# A nanobody against the chloroplast ATP synthase epsilon chain

The target was the epsilon chain of chloroplast ATP synthase from Pentapetalae, a group of flowering plants. The site combined helical surface with neighbouring strands and loops, including the end of the chain.

Target sequence: MTLNLCVLTPNRTVWDSEVKEIILSTNSGQIGVLKNHAPIATALDIGILKIRLTNQQWVTMALMGGFARIGNNEITILVNDAEKSIDIDPQEAQQTLKIAEANLNKAEGKRQTIEANLALRRARTRVETILESINRF

Starting nanobody: EVQLVESGGGLVQAGGSLRLSCAASGSISNIYVTGWYRQAPGKQRVVVASIFDTGYIEYSNSVKGRFTISRDNAKNTVYLQMNSLKPEDTAVYYCWLLKRTEFDYWGQGTQVTVSS

This is the structural model for those sequences.
């Protein structure tokens, strides 16, 4: 039996293949999933998905929150957005982070602050996804 | 499919300089990032410097201001200029390349020894 991963956004399939392992950041912490893992259904916060391929290489992906279901050696991840590290422009990610930090500093009132914090968390995660991809040990 | 060959390592006194080269051959299209890693005795391999296909560069904090990564696309070669070397820079230095196909490749490594 094989472990199969499917990562979906509203407009596309980001990933659909056999994998050896994933490391998934959930609201309650990080979980590692290998074949024959017990069933889980969980909400996902903004975070990083790490995927170990059948050739033992690792892939990193930024996930912008959603839901994961694990069972019967199938992992289904439904997220608002997802970006593989190799699809992230590192200069654009850094610029977006700087803009998000500035916007938080200028935010006035509760609504603007909530929106600015969300944008900052997304921007940080994109930068961290790139950094995780180059730290491949 | 991709071969990476490092050169330029050796023995140098503290405060000295070395330049490492990493020549790439084979199927060298679709590169996302090329970089240098090092492994000191008894330590795990860690990233030193990276250069992305867009030209964006990232350094570890321990080498910022002392090391410079550069690329010569005509020669398919990435360089690491190491200045103001310290004994703690002693390690095996590896060239590493990640393609947009998710495959990565490693060189054989070159020894750098910095004597006090």
């Amino acid at each position: 039996m094989t472990l199969n991963l499917c990562v979906l956004t509203p407009n596309r399939t980001v990933w659909d293949s056999e994998v050896k392992e994933i490391i998934l950041s959930t609201n309650s912490g990080q979980i590692g999933v290998l074949k024959n893992h017990a069933p889980i259904a969980t909400a996902l916060d903004i975070g990083i998905l790490k995927i170990r391929l059948t050739n033992q290489q690792w892939v990193t992906m930024a996930l912008m929150g959603g839901f994961a279901r694990i069972g019967n050696n199938e992992i289904t991840i439904l997220v608002n957005d997802a970006e593989k590290s190799i699809d992230i422009d590192p200069q654009e990610a850094q610029q977006t982070l700087k803009i998000a930090e500035a916007n938080l500093n200028k935010a006035e009132g509760k609504r603007q602050t909530i929106e600015a914090n969300l944008a900052l968390r997304r921007a940080r995660t994109r930068v961290e996804t790139i950094l995780e991809s180059i730290n491949r040990f | 499919e991709v071969q990476l060959v490092e050169s330029g390592g050796g023995l140098v006194q503290a405060g000295g300089s070395l330049r490492l080269s990493c020549a790439a051959s084979g199927s060298i299209s679709n590169i996302y990032v090329t970089g240098w890693y090092r492994q000191a005795p008894g330590k795990q391999r860690v990233v030193v410097a990276s250069i992305f296909d867009t030209g964006y560069i990232e350094y570890s904090n321990s080498v910022k201001g002392r090391f410079t990564i550069s690329r010569d696309n005509a020669k398919n070669t990435v360089y690491l200029q190491m200045n103001s070397l310290k004994p703690e820079d002693t390690a095996v230095y590896y060239c590493w390349l990640l393609k947009r196909t998710e495959f990565d490749y490693w060189g054989q490594g070159t020894q750098v020894t910095v004597s006090s």

Residue numbers run sequentially along each chain and follow no antibody scheme. All structures and binding outcomes here were computed, not measured.

Initially, the nanobody's CDR1 met target Ser85, Ile86, Ile88 and Ile134, while CDR2 covered Pro90, Gln91, Gln94, Ile130 and Leu131. CDR3 reached target Gln57, Val59, Lys84, Ile86, Ile134 and Arg136, and the framework met Ile134 and Phe137. Each variant was built on, and compared with, the best design so far, called the incumbent. All changes were in the nanobody.

## Glu102→Asp and Asp104→Ser

Changing Glu102 to Asp and Asp104 to Ser made a variant that underperformed badly in silico. In CDR3, Glu102 had lain against target Val59 and Ile86 and formed a salt bridge with Lys84. Asp104 had paired with target Arg136 and hydrogen-bonded to Gln57. Shortening one acid and removing the other may have weakened these links, but no reliable complex emerged to show it.

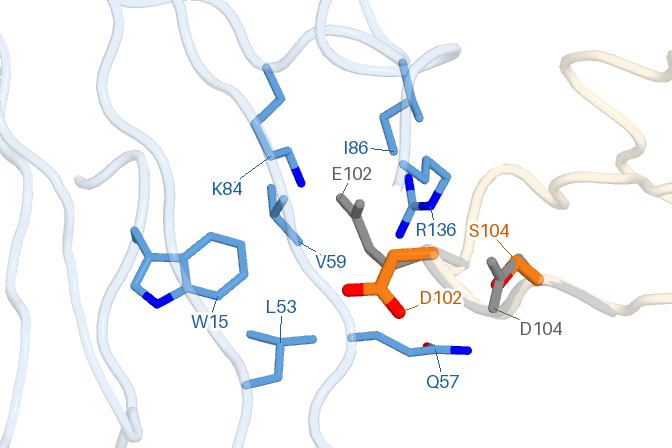
Glu102→Asp and Asp104→Ser overlaid on the earlier pose near target Gln57, Lys84 and Arg136, with old side chains gray, new ones orange and target residues blue. The close-ups each come from a single predicted structure, whose polar contacts are dashed; the text goes by what most predictions agree on, which may be fewer bonds.

## Tyr32→Phe and Asp104→Gly

With Tyr32→Phe and Asp104→Gly, the variant fell far below the incumbent in silico and could not be placed with confidence. Tyr32, in CDR1, had rested on target Ser85 and Ile86 and hydrogen-bonded to the backbone of Ser85 and Ile88. Phenylalanine keeps the ring but lacks the hydroxyl, while glycine strips position 104 of its side chain. Either loss could have mattered.

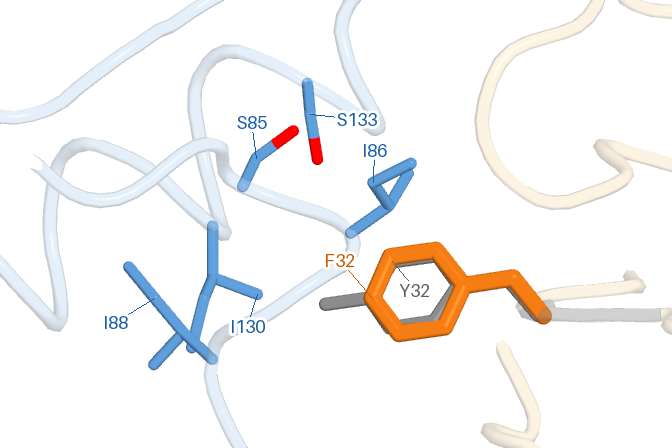
Tyr32→Phe overlaid on the earlier pose beside target Ser85, Ile86 and Ile88.

## Tyr32→Val and Phe52→Gly

Tyr32→Val with Phe52→Gly underperformed heavily in silico. Phe52, in CDR2, had covered target Pro90 and Ile130, nonpolar partners well suited to an aromatic ring. Removing both rings probably left too little buried surface, and the binding geometry became uncertain.

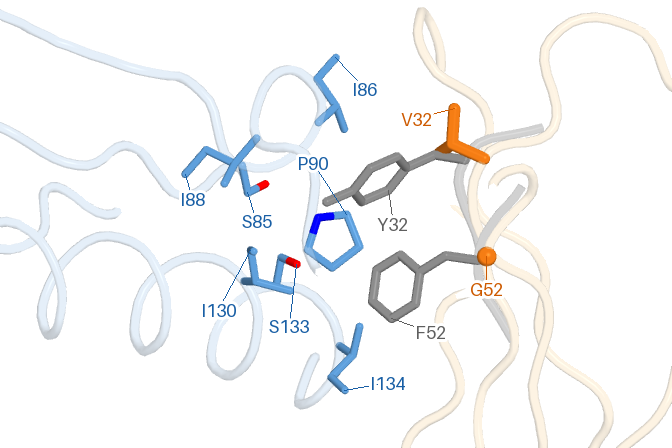
Tyr32→Val and Phe52→Gly on the earlier pose, with target Ser85, Ile88, Pro90 and Ile130.

## Tyr32→Leu, Val33→Leu and Asp104→Trp

A large computed setback followed Tyr32→Leu, Val33→Leu and Asp104→Trp. Leucine cannot supply the tyrosine's hydrogen bonds, and in place of CDR1's Val33 it may have crowded target Ile134. Tryptophan put bulk where an acid had met target Arg136. No dependable pose was available to separate these possibilities.

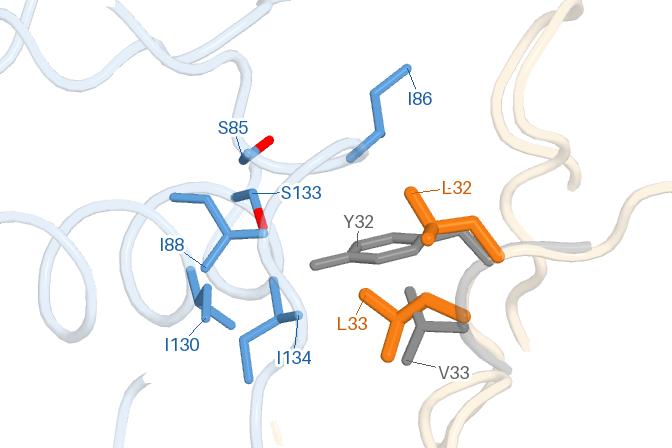
Tyr32→Leu and Val33→Leu on the earlier pose, near target Ser85, Ile86 and Ile134.

## Tyr32→Phe and Arg100→Thr

The variant carrying Tyr32→Phe and Arg100→Thr underperformed by a wide margin in silico, with no settled orientation. Arg100, in CDR3, had hydrogen-bonded to the backbone of target Ile86, which the much shorter threonine might not reach. Both changes thus threatened bonds to the same stretch of main chain.

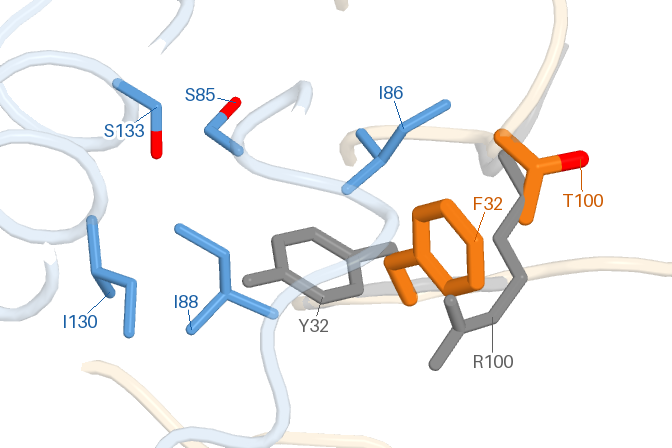
Tyr32→Phe and Arg100→Thr on the earlier pose, beside target Ser85, Ile86 and Ile88.

## Tyr32→Asn, Phe52→Arg and Tyr56→Trp

Together, Tyr32→Asn, Phe52→Arg and Tyr56→Trp fared far worse in silico. Asparagine is polar but lacks tyrosine's reach, and arginine brought charge to the nonpolar patch at target Pro90 and Ile130. Tryptophan enlarged a CDR2 ring that had lain along target Pro90, Gln91 and Gln94. The modelled complex was too uncertain to assign blame.

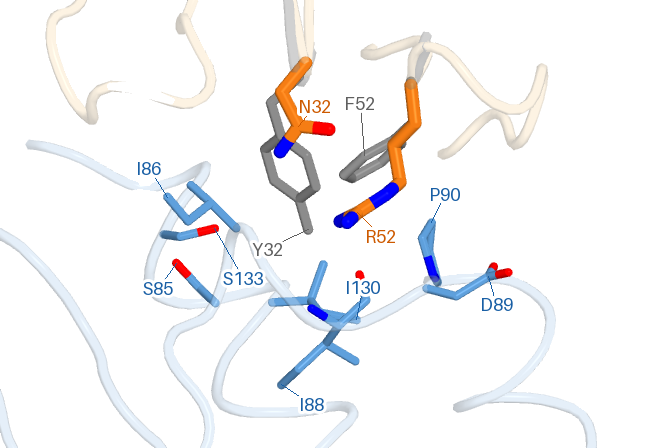
Phe52→Arg and Tyr32→Asn on the earlier pose, with target Ile86, Pro90 and Ile130.

## Lys99→Phe and Phe103→His

Lys99→Phe with Phe103→His plainly underperformed in silico. Both CDR3 residues had been peripheral, Lys99 grazing target Ile86 and Phe103 grazing Asn55 and Gln57. His103 settled against Gln57, whereas Phe99 made no consistent contact. These contacts did not explain the decline, and the starting design remained the incumbent.

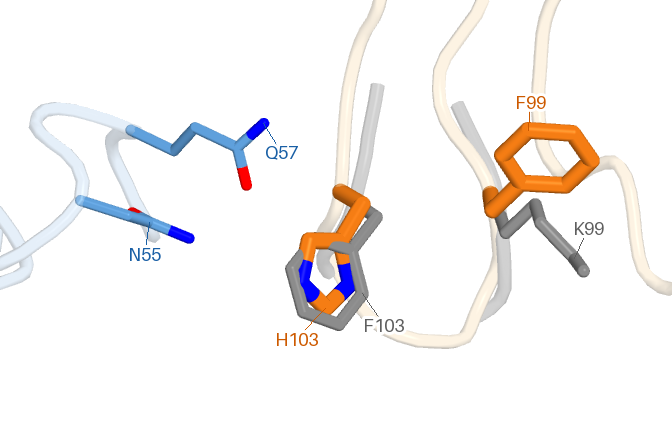
Phe103→His and Lys99→Phe, with target Asn55 and Gln57.

## Thr54→Lys, Glu102→Asp and Asp104→Ser

The combination of Thr54→Lys, Glu102→Asp and Asp104→Ser clearly outperformed the incumbent in silico. Thr54, in CDR2, had only brushed target Pro90, but Lys54 formed a salt bridge with Asp89. Asp102 kept target Val59 and the bridge to Lys84 while releasing Ile86, which the nanobody's Leu98 now met. Ser104 gave up the bridge to target Arg136 and bonded to Gln57 through its own backbone. The nanobody's Tyr56 lost touch with Gln94.

The same two CDR3 changes had done badly by themselves, so Lys54 made the difference in this background, plausibly through its new charge pair. All three changes were carried forward.

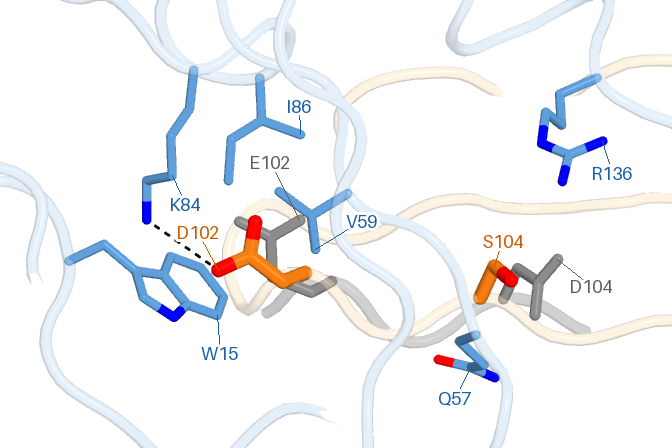
Glu102→Asp and Asp104→Ser, with target Gln57, Val59, Lys84 and Arg136.

## Ser50→Asp and Leu98→Tyr

Against the new incumbent, Ser50→Asp with Leu98→Tyr underperformed severely in silico, leaving the pose in doubt. Ser50, in CDR2, had sat at the edge of target Ile134, where a carboxylate would be costly to bury. Tyrosine may also have been too large for the space that CDR3's Leu98 filled against target Ile86.

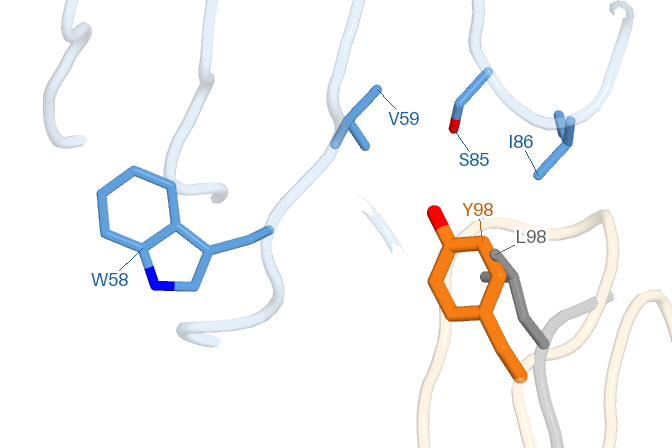
Leu98→Tyr, with target Val59, Ser85 and Ile86.

## Lys99→Tyr and Phe103→His

Lys99→Tyr and Phe103→His produced a steep drop in silico and no trustworthy complex. The original residues had only skimmed target Ile86, Asn55 and Gln57, so lost contacts explained little. An aromatic residue at 99 with histidine at 103 had now underperformed twice, perhaps by disturbing the shape of CDR3.

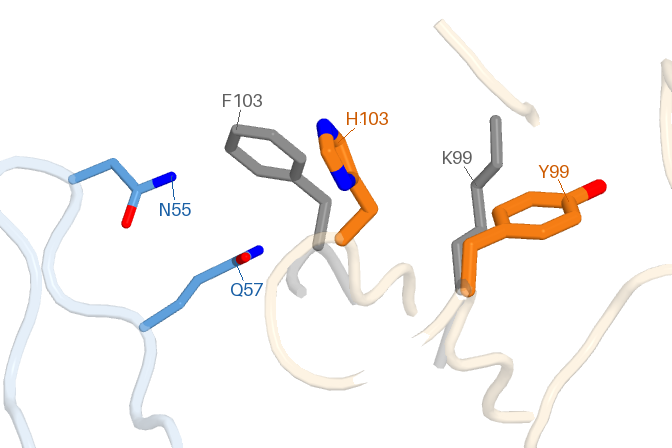
Phe103→His and Lys99→Tyr on the earlier pose, near target Asn55 and Gln57.

## Tyr32→Trp, Arg100→Ser and Ser104→Thr

With Tyr32→Trp, Arg100→Ser and Ser104→Thr, the variant trailed far behind in silico and lacked a convincing pose. Tryptophan is larger than tyrosine and presents its hydrogen-bond donor differently, while serine probably could not match Arg100's bond and packing at target Ile86. Threonine added a branch beside the backbone link to target Gln57.

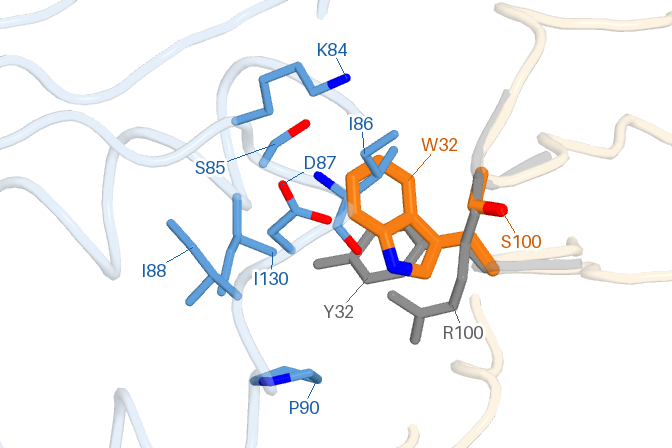
Tyr32→Trp and Arg100→Ser on the earlier pose, beside target Ser85, Ile86 and Ile88.

## Ser50→Gly and Tyr56→Ile

Ser50→Gly with Tyr56→Ile greatly underperformed in silico, and its placement was unresolved. Glycine removed the small side chain beside target Ile134. Isoleucine replaced the flat ring lying on target Pro90 and Gln91, possibly sacrificing the favourable stacking of aromatics on proline.

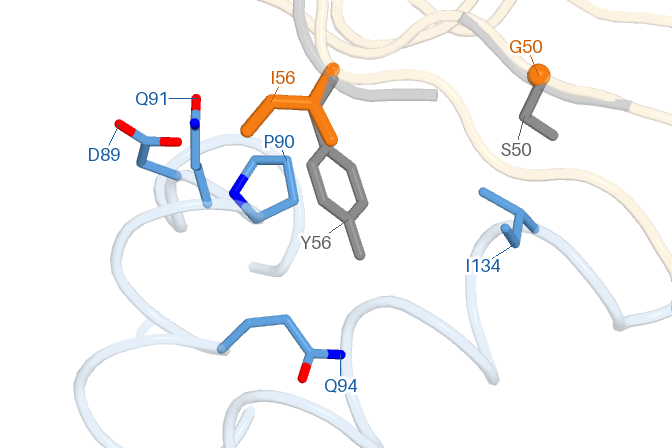
Tyr56→Ile and Ser50→Gly on the earlier pose, with target Pro90, Gln91 and Ile134.

## Tyr32→Trp, Tyr56→Leu and Asp102→Tyr

The computed result for Tyr32→Trp, Tyr56→Leu and Asp102→Tyr was far below the incumbent's. The changes removed the hydroxyl near target Ser85 and Ile88, the ring over Pro90 and the charge opposite Lys84. Any of these could account for the absence of a reliable pose.

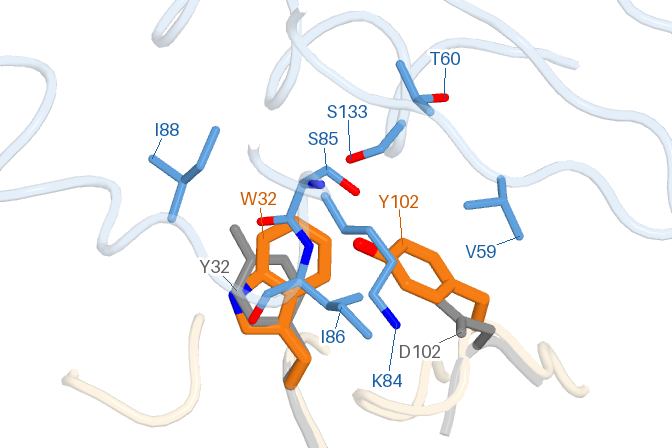
Asp102→Tyr and Tyr32→Trp on the earlier pose, near target Val59, Lys84 and Ser85.

## Lys99→Leu and Phe103→Leu

Lys99→Leu with Phe103→Leu plainly outperformed the incumbent in silico. Like their predecessors, Leu99 only grazed target Ile86, and Leu103 only grazed Asn55 and Gln57, so the contacts offered no explanation. The leucines may have suited the conformation of CDR3 better than the pairs tried earlier. Both were retained.

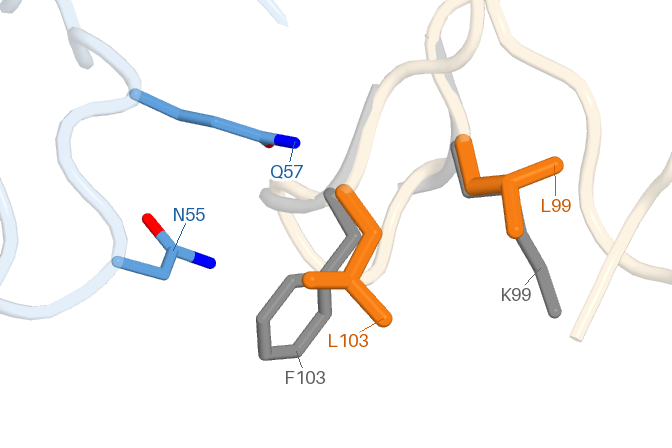
Phe103→Leu and Lys99→Leu, with target Asn55 and Gln57.

## Ser50→Thr and Arg100→Phe

Ser50→Thr with Arg100→Phe roughly matched the incumbent in silico. Thr50 pressed against target Ile134, which serine had scarcely reached, and the framework's Tyr37 shifted its packing from Phe137 to Ile134. Phe100 lay against target Ile86 but lost arginine's hydrogen bond to its backbone. Gains and losses may have cancelled, and neither change was kept.

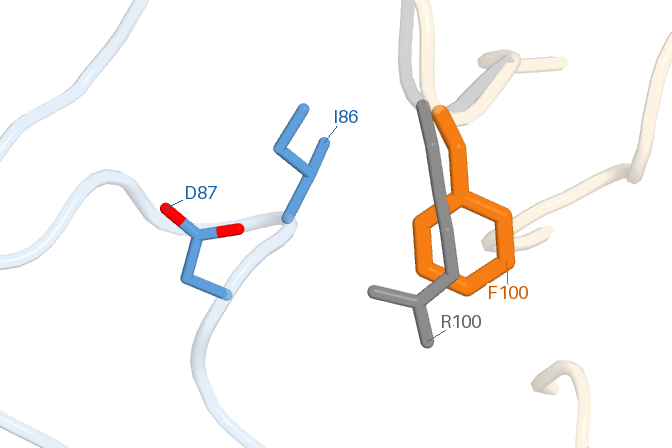
Arg100→Phe, with target Ile86 and Asp87.

## Tyr32→Glu, Ser50→Asn and Ser104→Phe

Tyr32→Glu, Ser50→Asn and Ser104→Phe sharply underperformed in silico, giving no credible pose. Glutamate would be a poor partner for the target's backbone carbonyls around Ser85, and asparagine put a polar amide beside Ile134. Ser104 by now bonded to target Gln57 through its side chain as well as its backbone, which phenylalanine could not fully reproduce.

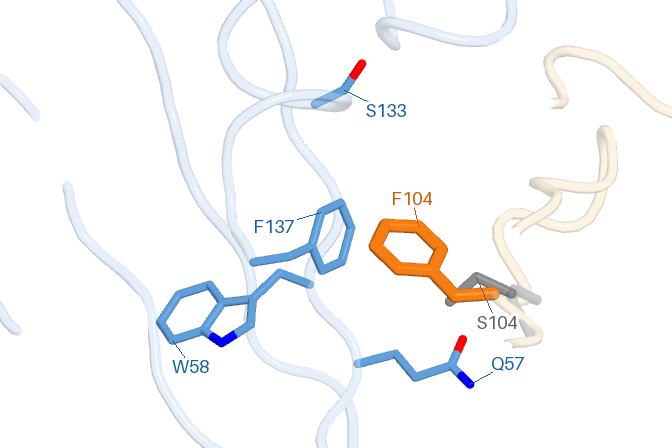
Ser104→Phe on the earlier pose, with target Gln57, Trp58 and Phe137.

## Ser50→Thr and Glu58→Ile

Paired with Glu58→Ile, Ser50→Thr clearly outperformed the incumbent in silico. Thr50 and Tyr37 again closed on target Ile134. In CDR2, Glu58 had by this stage only brushed target Gln94, whereas Ile58 lightly touched Leu131 and Ile134. Tyr37 and Trp96 lost contact with target Phe137, and Phe52 with Ile134. A less polar surface facing the target's aliphatic residues was a plausible benefit, although neither change was tested alone. Both were kept.

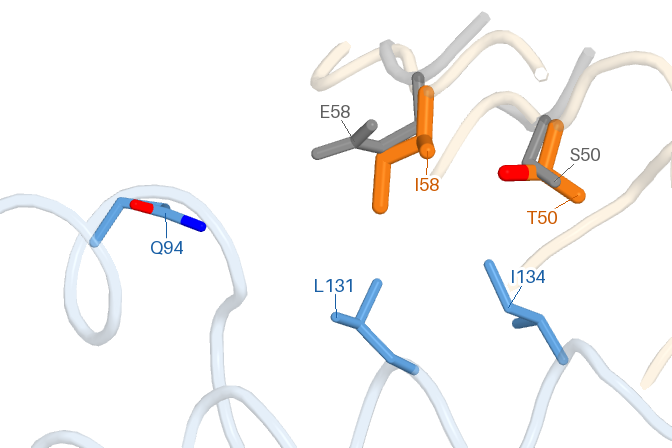
Glu58→Ile and Ser50→Thr, with target Gln94, Leu131 and Ile134.

## The resulting design

This last variant was the best overall, far outperforming the start in silico with a confidently predicted interface. It carried Ser50→Thr, Thr54→Lys, Glu58→Ile, Lys99→Leu, Glu102→Asp, Phe103→Leu and Asp104→Ser.

Final nanobody: EVQLVESGGGLVQAGGSLRLSCAASGSISNIYVTGWYRQAPGKQRVVVATIFDKGYIIYSNSVKGRFTISRDNAKNTVYLQMNSLKPEDTAVYYCWLLLRTDLSYWGQGTQVTVSS

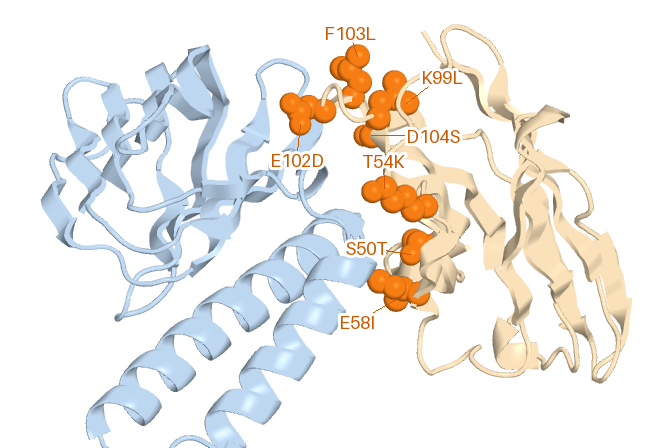
The final complex, with the target pale blue, the nanobody pale orange and side chains that differ from the start as orange spheres.

## What the target wants from a binder

The predictions favoured a largely nonpolar cradle for target Ile134, built from the nanobody's Val33, Tyr37, Thr50 and Trp96, with Tyr37 also bonding to its backbone. They favoured rings at nanobody positions 52 and 56 over target Pro90, and Tyr32 against the backbone of Ser85 and Ile88. Every variant replacing Tyr32 underperformed, though each carried other changes too.

In CDR3, the favoured arrangement placed Leu98 and Arg100 at target Ile86, an acid at 102 opposite Lys84, and serine at 104 beside Gln57. Phenylalanine at 100 appeared tolerable, and the bridge to target Arg136 was dispensable once Lys54 was present. Lys54 helped when introduced, although its bridge to target Asp89 was not among the final contacts. At the margins, aliphatic residues at 58, 99 and 103 accompanied predicted gains.

The predictions argued against removing the rings at 32, 52 and 56, placing Asp, Asn or Gly at 50, adding bulk at 98 or 104, and pairing an aromatic at 99 with His103. These cautions all came from combined changes, so they apply less certainly to any single position.